Target, a PH domain-containing protein from Actinomycetes (possibly one domain of it): MATIETTQETVRIRLTRAEKFFGLLRDLEVPRAAITSVEAVPAGLAAVRGLRAPGLGLPGVRAVGTWRRRGEKTYVSVRRHQPAVRLRLTGQRFDTALIGTDDAARVAADLRPGG

Starting design, a 64-residue minibinder: DLLELIKKTLKEFFKGRVKYLEKKGYVGHPRLFEIIEYVFIEDDDKEEYKLVLETLKEYVKENQ

Predicted complex (target, then binder):
């Protein structure tokens, strides 16, 4: 499972070996200040939008990789039956990160931008 | 059939990985088996590993 590690200044998404391999991804580290919005979504796999380029989308099972649409590049690691956190980002290599986590509501509350 | 779509998707992914590995100087199919074993060594999801491995065996047989 991907994990979300936070400090006062940064958020790091750590991927498993399988997620890195099938998603053709690396861990993602962004400043907390780069997060413009945070949303907990109840079904992460259903929230994936756009075209996969590159990575792996197994229908009804999981999605891991980069999804692209209309100038939006999304860092995706989600699986069926799992909620996710959606992070919108500014000034980063990805515009959005969609990360499956069982504690999505708590993680979203922890990451919510000030004010 | 959902399973058939999953296997087809995995086989297309494997095809791309084999081409990449051969471009890097590996013998593609054996190296891909090694990688799959490595990435699942610490993974608790035995059913996912089983599906991926069986699909890889099918892919290799079809592309000999």
């Amino acid at each position: 499972m991907a994990t979300i590690e936070t400090t006062q200044e940064t958020v790091r998404i750590r991927l498993t070996r399988a997620e890195k391999f099938f998603g053709l991804l690396r861990d993602l580290e962004v400043p907390r200040a780069a997060i413009t919005s945070v949303e907990a979504v109840p079904a992460g796999l259903a929230a994936v939008r756009g075209l996969r380029a590159p990575g792996l989308g197994l229908p009804g099972v999981r999605a891991v990789g980069t999804w692209r649409r209309r100038g939006e590049k999304t860092y995706v690691s989600v699986r069926r039956h799992q909620p996710a956190v959606r992070l919108r980002l500014t000034g980063q290599r990805f515009d959005t990160a969609l990360i499956g986590t069982d504690d999505a509501a708590r993680v979203a509350a922890d990451l919510r931008p000030g004010g | 059939d959902l399973l058939e779509l999953i296997k087809k998707t995995l086989k297309e992914f494997f095809k791309g990985r084999v081409k990449y590995l051969e471009k890097k100087g590996y013998v593609g199919h054996p190296r891909l088996f090694e990688i799959i074993e490595y990435v699942f060594i610490e993974d608790d999801d035995k059913e996912e590993y089983k599906l991926v491995l069986e699909t890889l065996k099918e892919y290799v047989k079809e592309n000999q």

The site had a hydrophobic core with positive charges around it. On the target, F21 and F22 projected from a helix, L56, L58 and V61 lay on strands, and L24 and P59 sat in loops, with arginines including R17, R62 and R79 nearby. The binder met the nonpolar surface mainly with its first two helices, while acidic residues in the following loop and third helix faced the arginines. Both chains had an arginine at position 17, so each is identified by its chain below. All structures and binding effects here were computed, and however plausible, none was measured.

The first variant, F13W, was expected to reduce affinity. In the binder's first helix, F13 lay against target F21, F22 and L56. Tryptophan reached the same residues, but binder V52 lost contact with target F22. The larger ring thus found no new partner and may have crowded the surrounding packing. The starting sequence remained the working design.

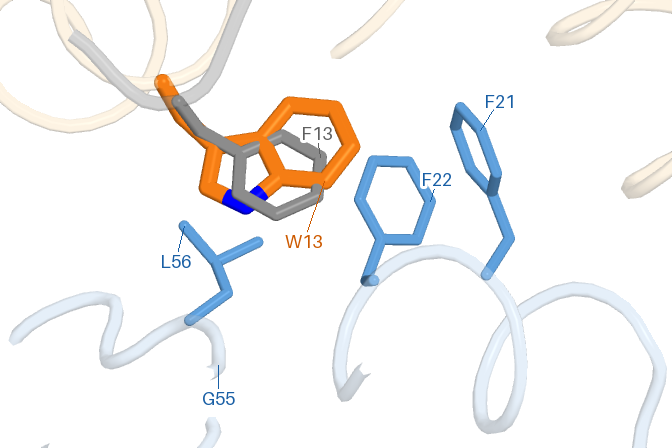
F13W beside target F21, F22, G55 and L56, with the old side chain in gray, the new one in orange and target residues in blue. Only one of the repeated predictions is pictured each time, with dashes for its possible hydrogen bonds; only those that persist from model to model count as bonds in the text.

With R17M and I36H together, the binder was far less likely to bind, by the model. Binder R17, in the first helix, had rested against target F21 and L24, and I36, in the second, against F21 and F22. The variant could not be placed on the target with confidence. Histidine brought polar atoms to an aromatic patch, and methionine lacked arginine's charged tip, but their effects could not be separated. Neither was kept.

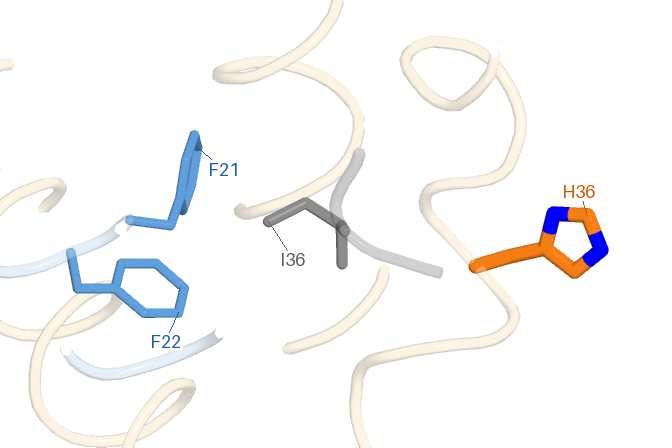
I36H near target F21 and F22, with the variant superimposed on the earlier design's pose.

The pair F14I and E42K was predicted to be severely damaging. Binder F14 had only grazed target F22, while E42, in the loop after the second helix, had formed a salt bridge with target R17. No reliable bound arrangement emerged, and the pair was discarded. Lysine would have put like charges face to face, a plausible cause, although exchanging an aromatic ring for a branched side chain at 14 could also have disturbed the binder's own packing.

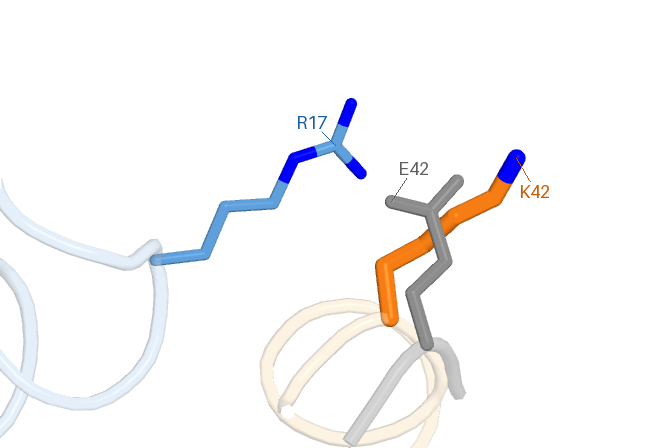
E42K shown with target R17.

Predicted affinity decreased sharply with I36R. Isoleucine had offered a compact nonpolar surface to target F21 and F22, and with arginine there the model found no convincing pose. Burying a charge between those rings was probably costly, especially on a target already rich in arginine. This single replacement suggested that position 36 needed to stay hydrophobic, and I36 was retained.

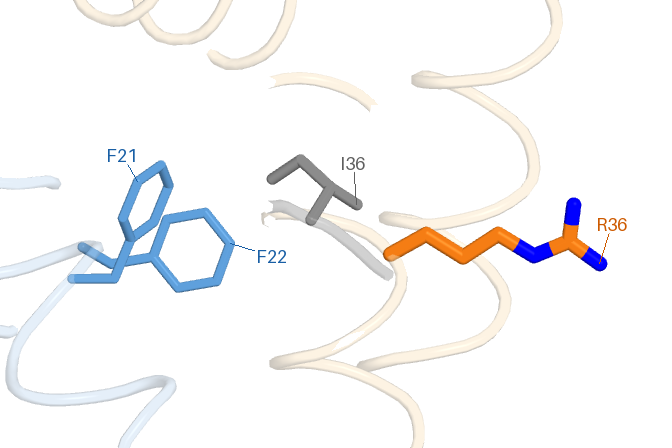
I36R next to target F21 and F22.

T9E was expected to enhance affinity. Threonine, in the binder's first helix, had touched target L58. Glutamate gave up that contact and formed a salt bridge with R52 on a target strand. The exchange of a small nonpolar contact for a charge pair probably helped, as may glutamate's greater tendency to form helices. This variant became the working design.

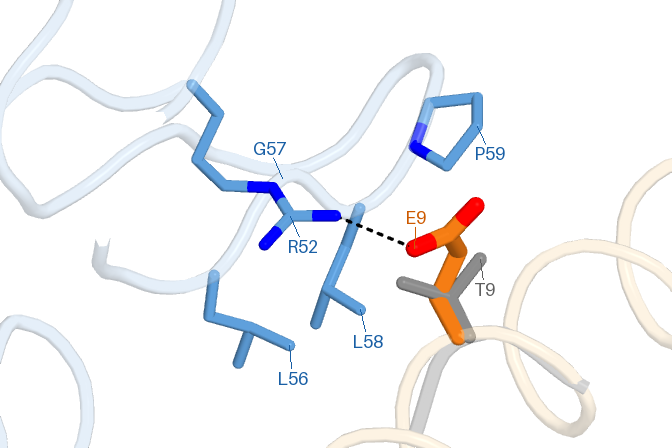
T9E among target R52, L56, G57, L58 and P59.

Next came F40M, which was predicted to be advantageous. Phenylalanine and methionine both met target F22 from the binder's second helix, and after the replacement binder I36 and V52 no longer touched that ring. The contacts therefore did not account for the gain, though a flexible side chain may have fitted against F22 with less strain than a rigid one. M40 joined E9 in the working design.

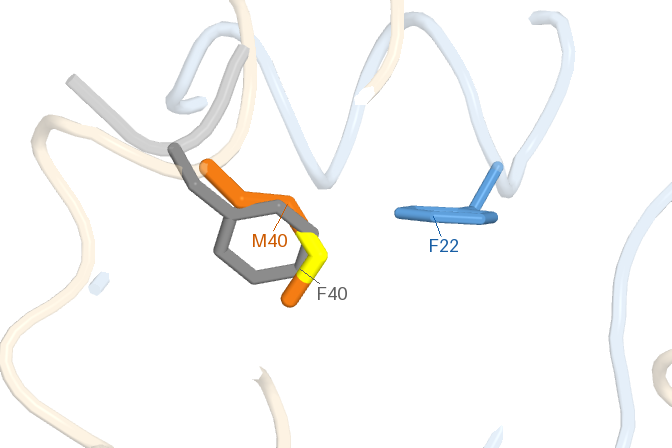
F40M alongside target F22.

V39I lowered predicted affinity by a large margin. Binder V39 sat against the target's helix, touching its R17, A18 and F21. Isoleucine kept these contacts and added F22, so the contacts alone gave no reason for the decline. One possibility was that valine already filled the space, and an extra carbon forced the helices into a poorer fit. Valine stayed.

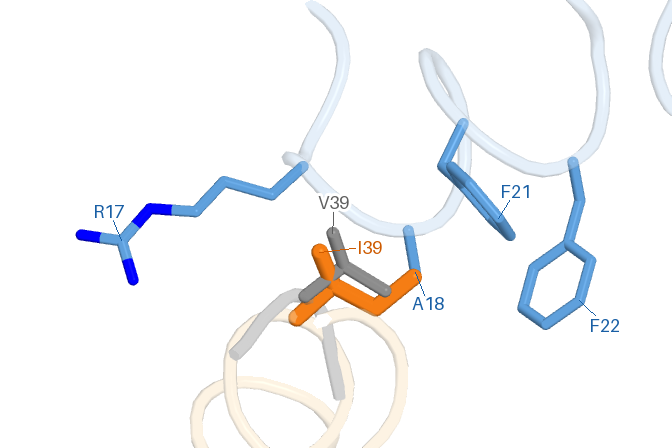
V39I with target R17, A18, F21 and F22.

The R17Y variant was less likely to bind, by the model. The binder's arginine had spanned target F21 and L24, whereas tyrosine reached only F21. Elsewhere, binder I36 regained target F22 and V39 made a backbone hydrogen bond with target A18, but binder L32 lost target F21 and Y38 lost its hydrogen bond to target R17. A long, flexible side chain seemed to suit this edge of the patch better than a ring, and the replacement was dropped.

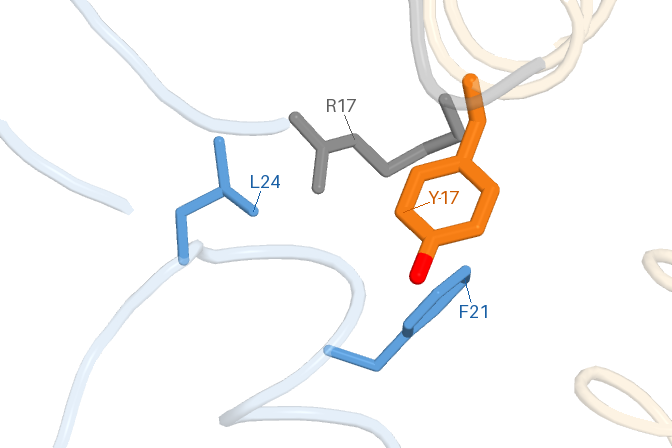
R17Y in the binder, beside target F21 and L24.

E9D was expected to reduce affinity greatly. Aspartate still formed the salt bridge with target R52. Binder I6 picked up target P59 and D43 paired with target R62, while binder V39 lost target F21. These changes did not clearly explain so large an effect. Aspartate is shorter and less favorable in a helix, so it may have held the bridge at a cost to the fit elsewhere. The working design kept E9.

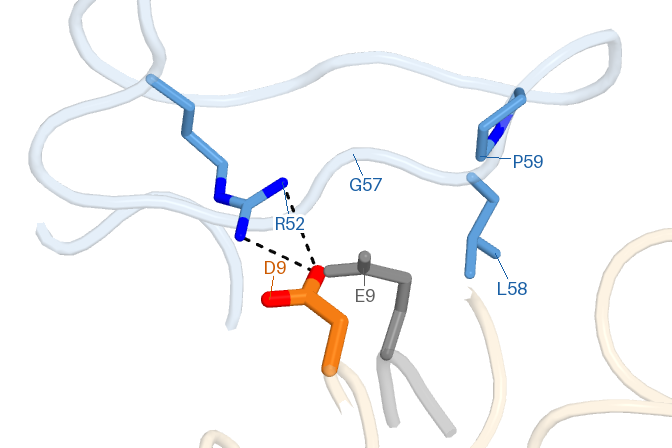
E9D with target R52, G57, L58 and P59.

For E48P, the prediction was heavy damage. Glutamate, in the binder's third helix, had paired with target R62, and proline made no stable contact with the target. Proline also lacks the backbone amide hydrogen used in helical hydrogen bonding, so it may have distorted the helix while supplying nothing in place of the lost bridge. It was not carried forward.

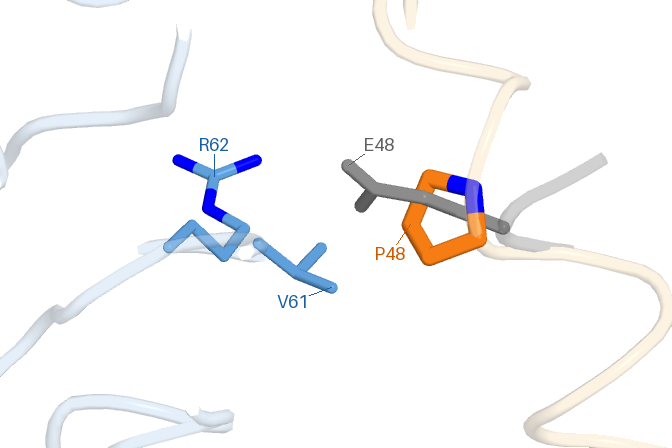
E48P near target V61 and R62.

Predicted affinity increased when D43E and E48F were introduced together. In the binder's loop, D43 had only brushed target A18, but the longer glutamate formed salt bridges with target R62 and R79. F48 gave up the bridge that E48 had made to R62 and instead nestled against target F22, L58 and R62. Binder F13 extended its contacts to target L24 and G55, and I36 regained F22, while binder L2 and L32 lost target P59 and F21, respectively.

The replacements looked complementary, with the loop taking over the charge pairing as the third helix added nonpolar surface. Neither was tested alone, so the gain belonged to the pair, and both entered the working design.

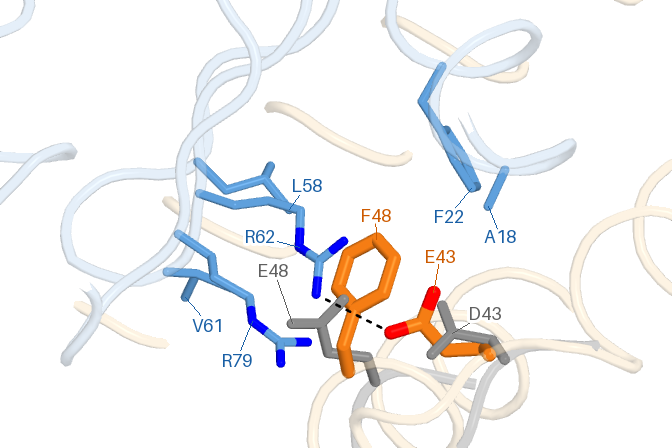
D43E and E48F with target A18, F22, L58, V61, R62 and R79.

V52F made binding much less likely, by the model. Both side chains touched target F22 from the binder's third helix. With phenylalanine, binder R17 hydrogen-bonded to the backbone of target F21 and F22, and F48 reached target V61, but binder L10 lost target L56, and F13 lost L24 and G55. The bulky ring may have shifted the binder enough to loosen the first helix's fit. V52 was left in place.

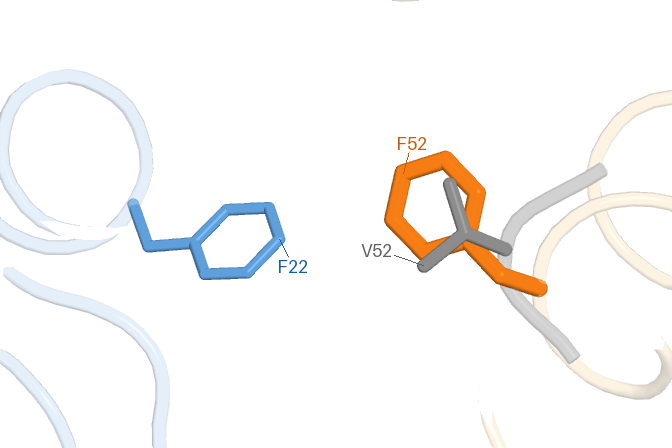
V52F against target F22.

E47W was predicted to be tolerated, with no clear change in affinity. Glutamate in the binder's third helix had formed a salt bridge with target R80, whereas tryptophan lay against R80 and V61. Binder F48 also gained V61, and F13 lost target L24. Arginine can accept either an acidic partner or an aromatic face, and here the two appeared roughly equivalent. The working design retained E47.

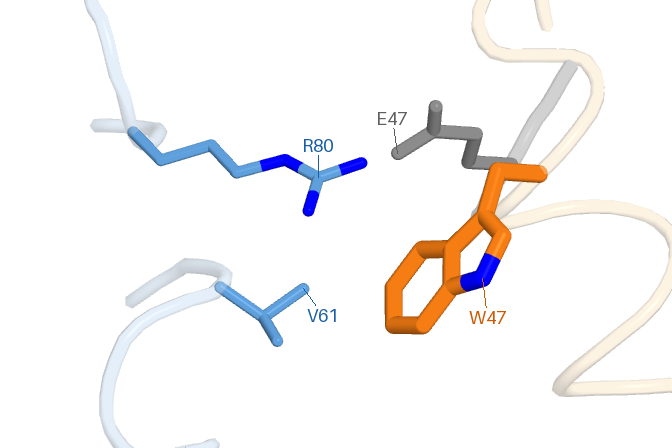
E47W beside target V61 and R80.

Predicted affinity stayed about level with Y38W. Tyrosine, in the binder's second helix, had leaned against target R17 and hydrogen-bonded to it. Tryptophan preserved the packing and made a hydrogen bond involving the backbone, while binder F13 lost target L24. Either ring apparently served as a surface for the arginine, and the replacement was not adopted.

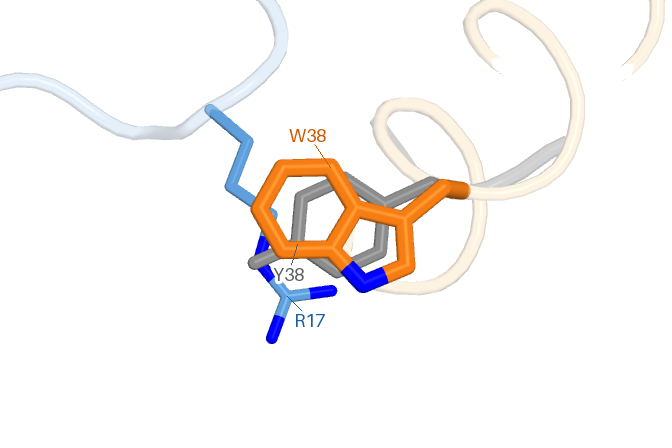
Y38W next to target R17.

Combining E9L with D45L was expected to reduce affinity drastically. In the working design, E9 paired with target R52, and D45, in the binder's loop, with target R62. Leucine could form neither salt bridge, and the variant had no dependable pose. Removing negative charge from separate parts of the interface probably weakened its match to the target's arginines, though the share of each replacement was unknown. Both acids were kept.

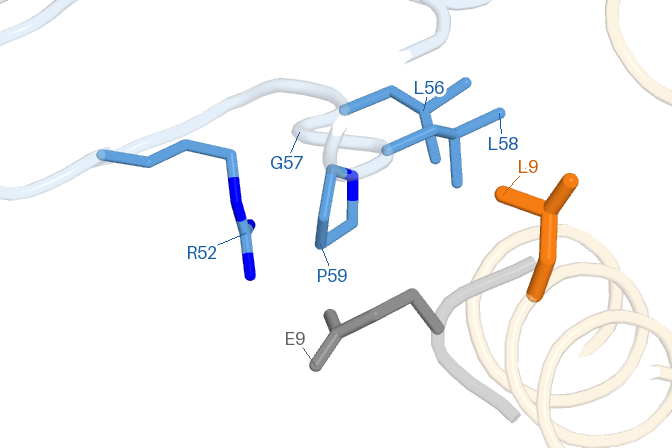
E9L with target R52, L56, G57, L58 and P59, the variant overlaid on the earlier design's pose.

A large drop in predicted affinity followed F13M. Binder F13 now touched target F21, F22, L24, G55 and L56, of which methionine retained only F22 and L56. New hydrogen bonds from binder R17 to the backbone of target F21 and F22, and a contact between binder F48 and target V61, did not compensate. Taken with F13W, this suggested a pocket well matched to the size and flat shape of phenylalanine, which remained.

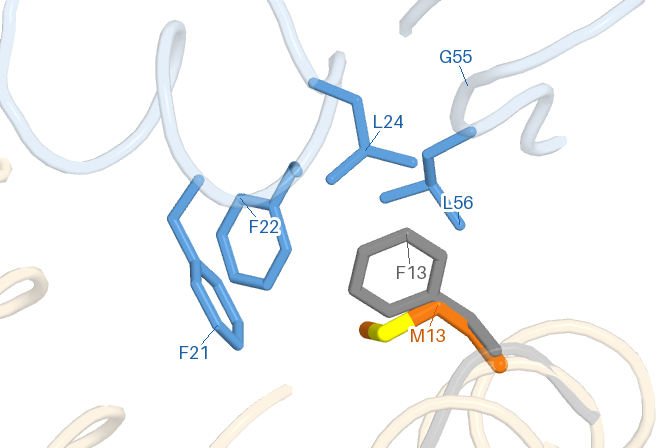
F13M amid target F21, F22, L24, G55 and L56.

D44R together with L51Y was expected to leave affinity essentially unchanged. Binder D44, in the loop, had formed a salt bridge with target R79, while arginine found no lasting partner. In the third helix, L51 had scarcely reached target L58, and tyrosine made contact with V61. Binder L2 gained target P59 and F48 gained L56, while I36 lost target F22 and E42 lost its packing against target R17. Added packing may have offset the lost bridge, or both effects may have been small. The pair was set aside.

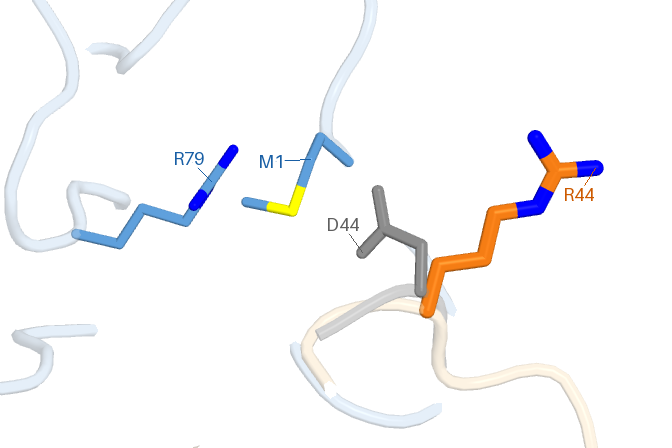
D44R shown with target M1 and R79.

The best design overall carried T9E, F40M, D43E and E48F. It was far more likely to bind than the starting design, by the model, and its interface was predicted with confidence.

Final design: DLLELIKKELKEFFKGRVKYLEKKGYVGHPRLFEIIEYVMIEEDDKEFYKLVLETLKEYVKENQ

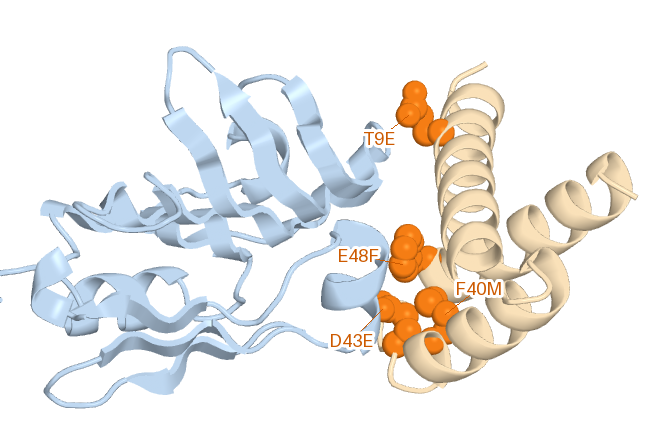
The final complex, with the target in pale blue, the binder in pale orange and side chains that differ from the start as orange spheres.

For this target, the predictions favored a closely fitted hydrophobic center over its F21, F22, L56 and L58. On the binder, that meant phenylalanine at 13, a nonpolar residue such as isoleucine at 36, valine at 39 and 52, and methionine at 40, with arginine at 17 spanning target F21 and L24. Binder L5, I6, L10 and I35 completed this surface but were never varied. Around it, the predictions favored acids that could reach the target's arginines: glutamate at 9 for R52, and glutamate at 43 for R62 and R79, the latter in combination with phenylalanine at 48. Binder E42 and D45 also appeared worth keeping, though each was changed only as part of a pair. There was more freedom at 38 and 47, which accepted tryptophan, and at 44 and 51 when changed together.

The predictions argued against extra bulk at binder positions 13, 39 and 52, methionine at 13, tyrosine at 17, a positive charge at 36, aspartate at 9 and proline at 48. They favored side chains of the right size and reach, since keeping a contact or adding one did not by itself improve predicted affinity.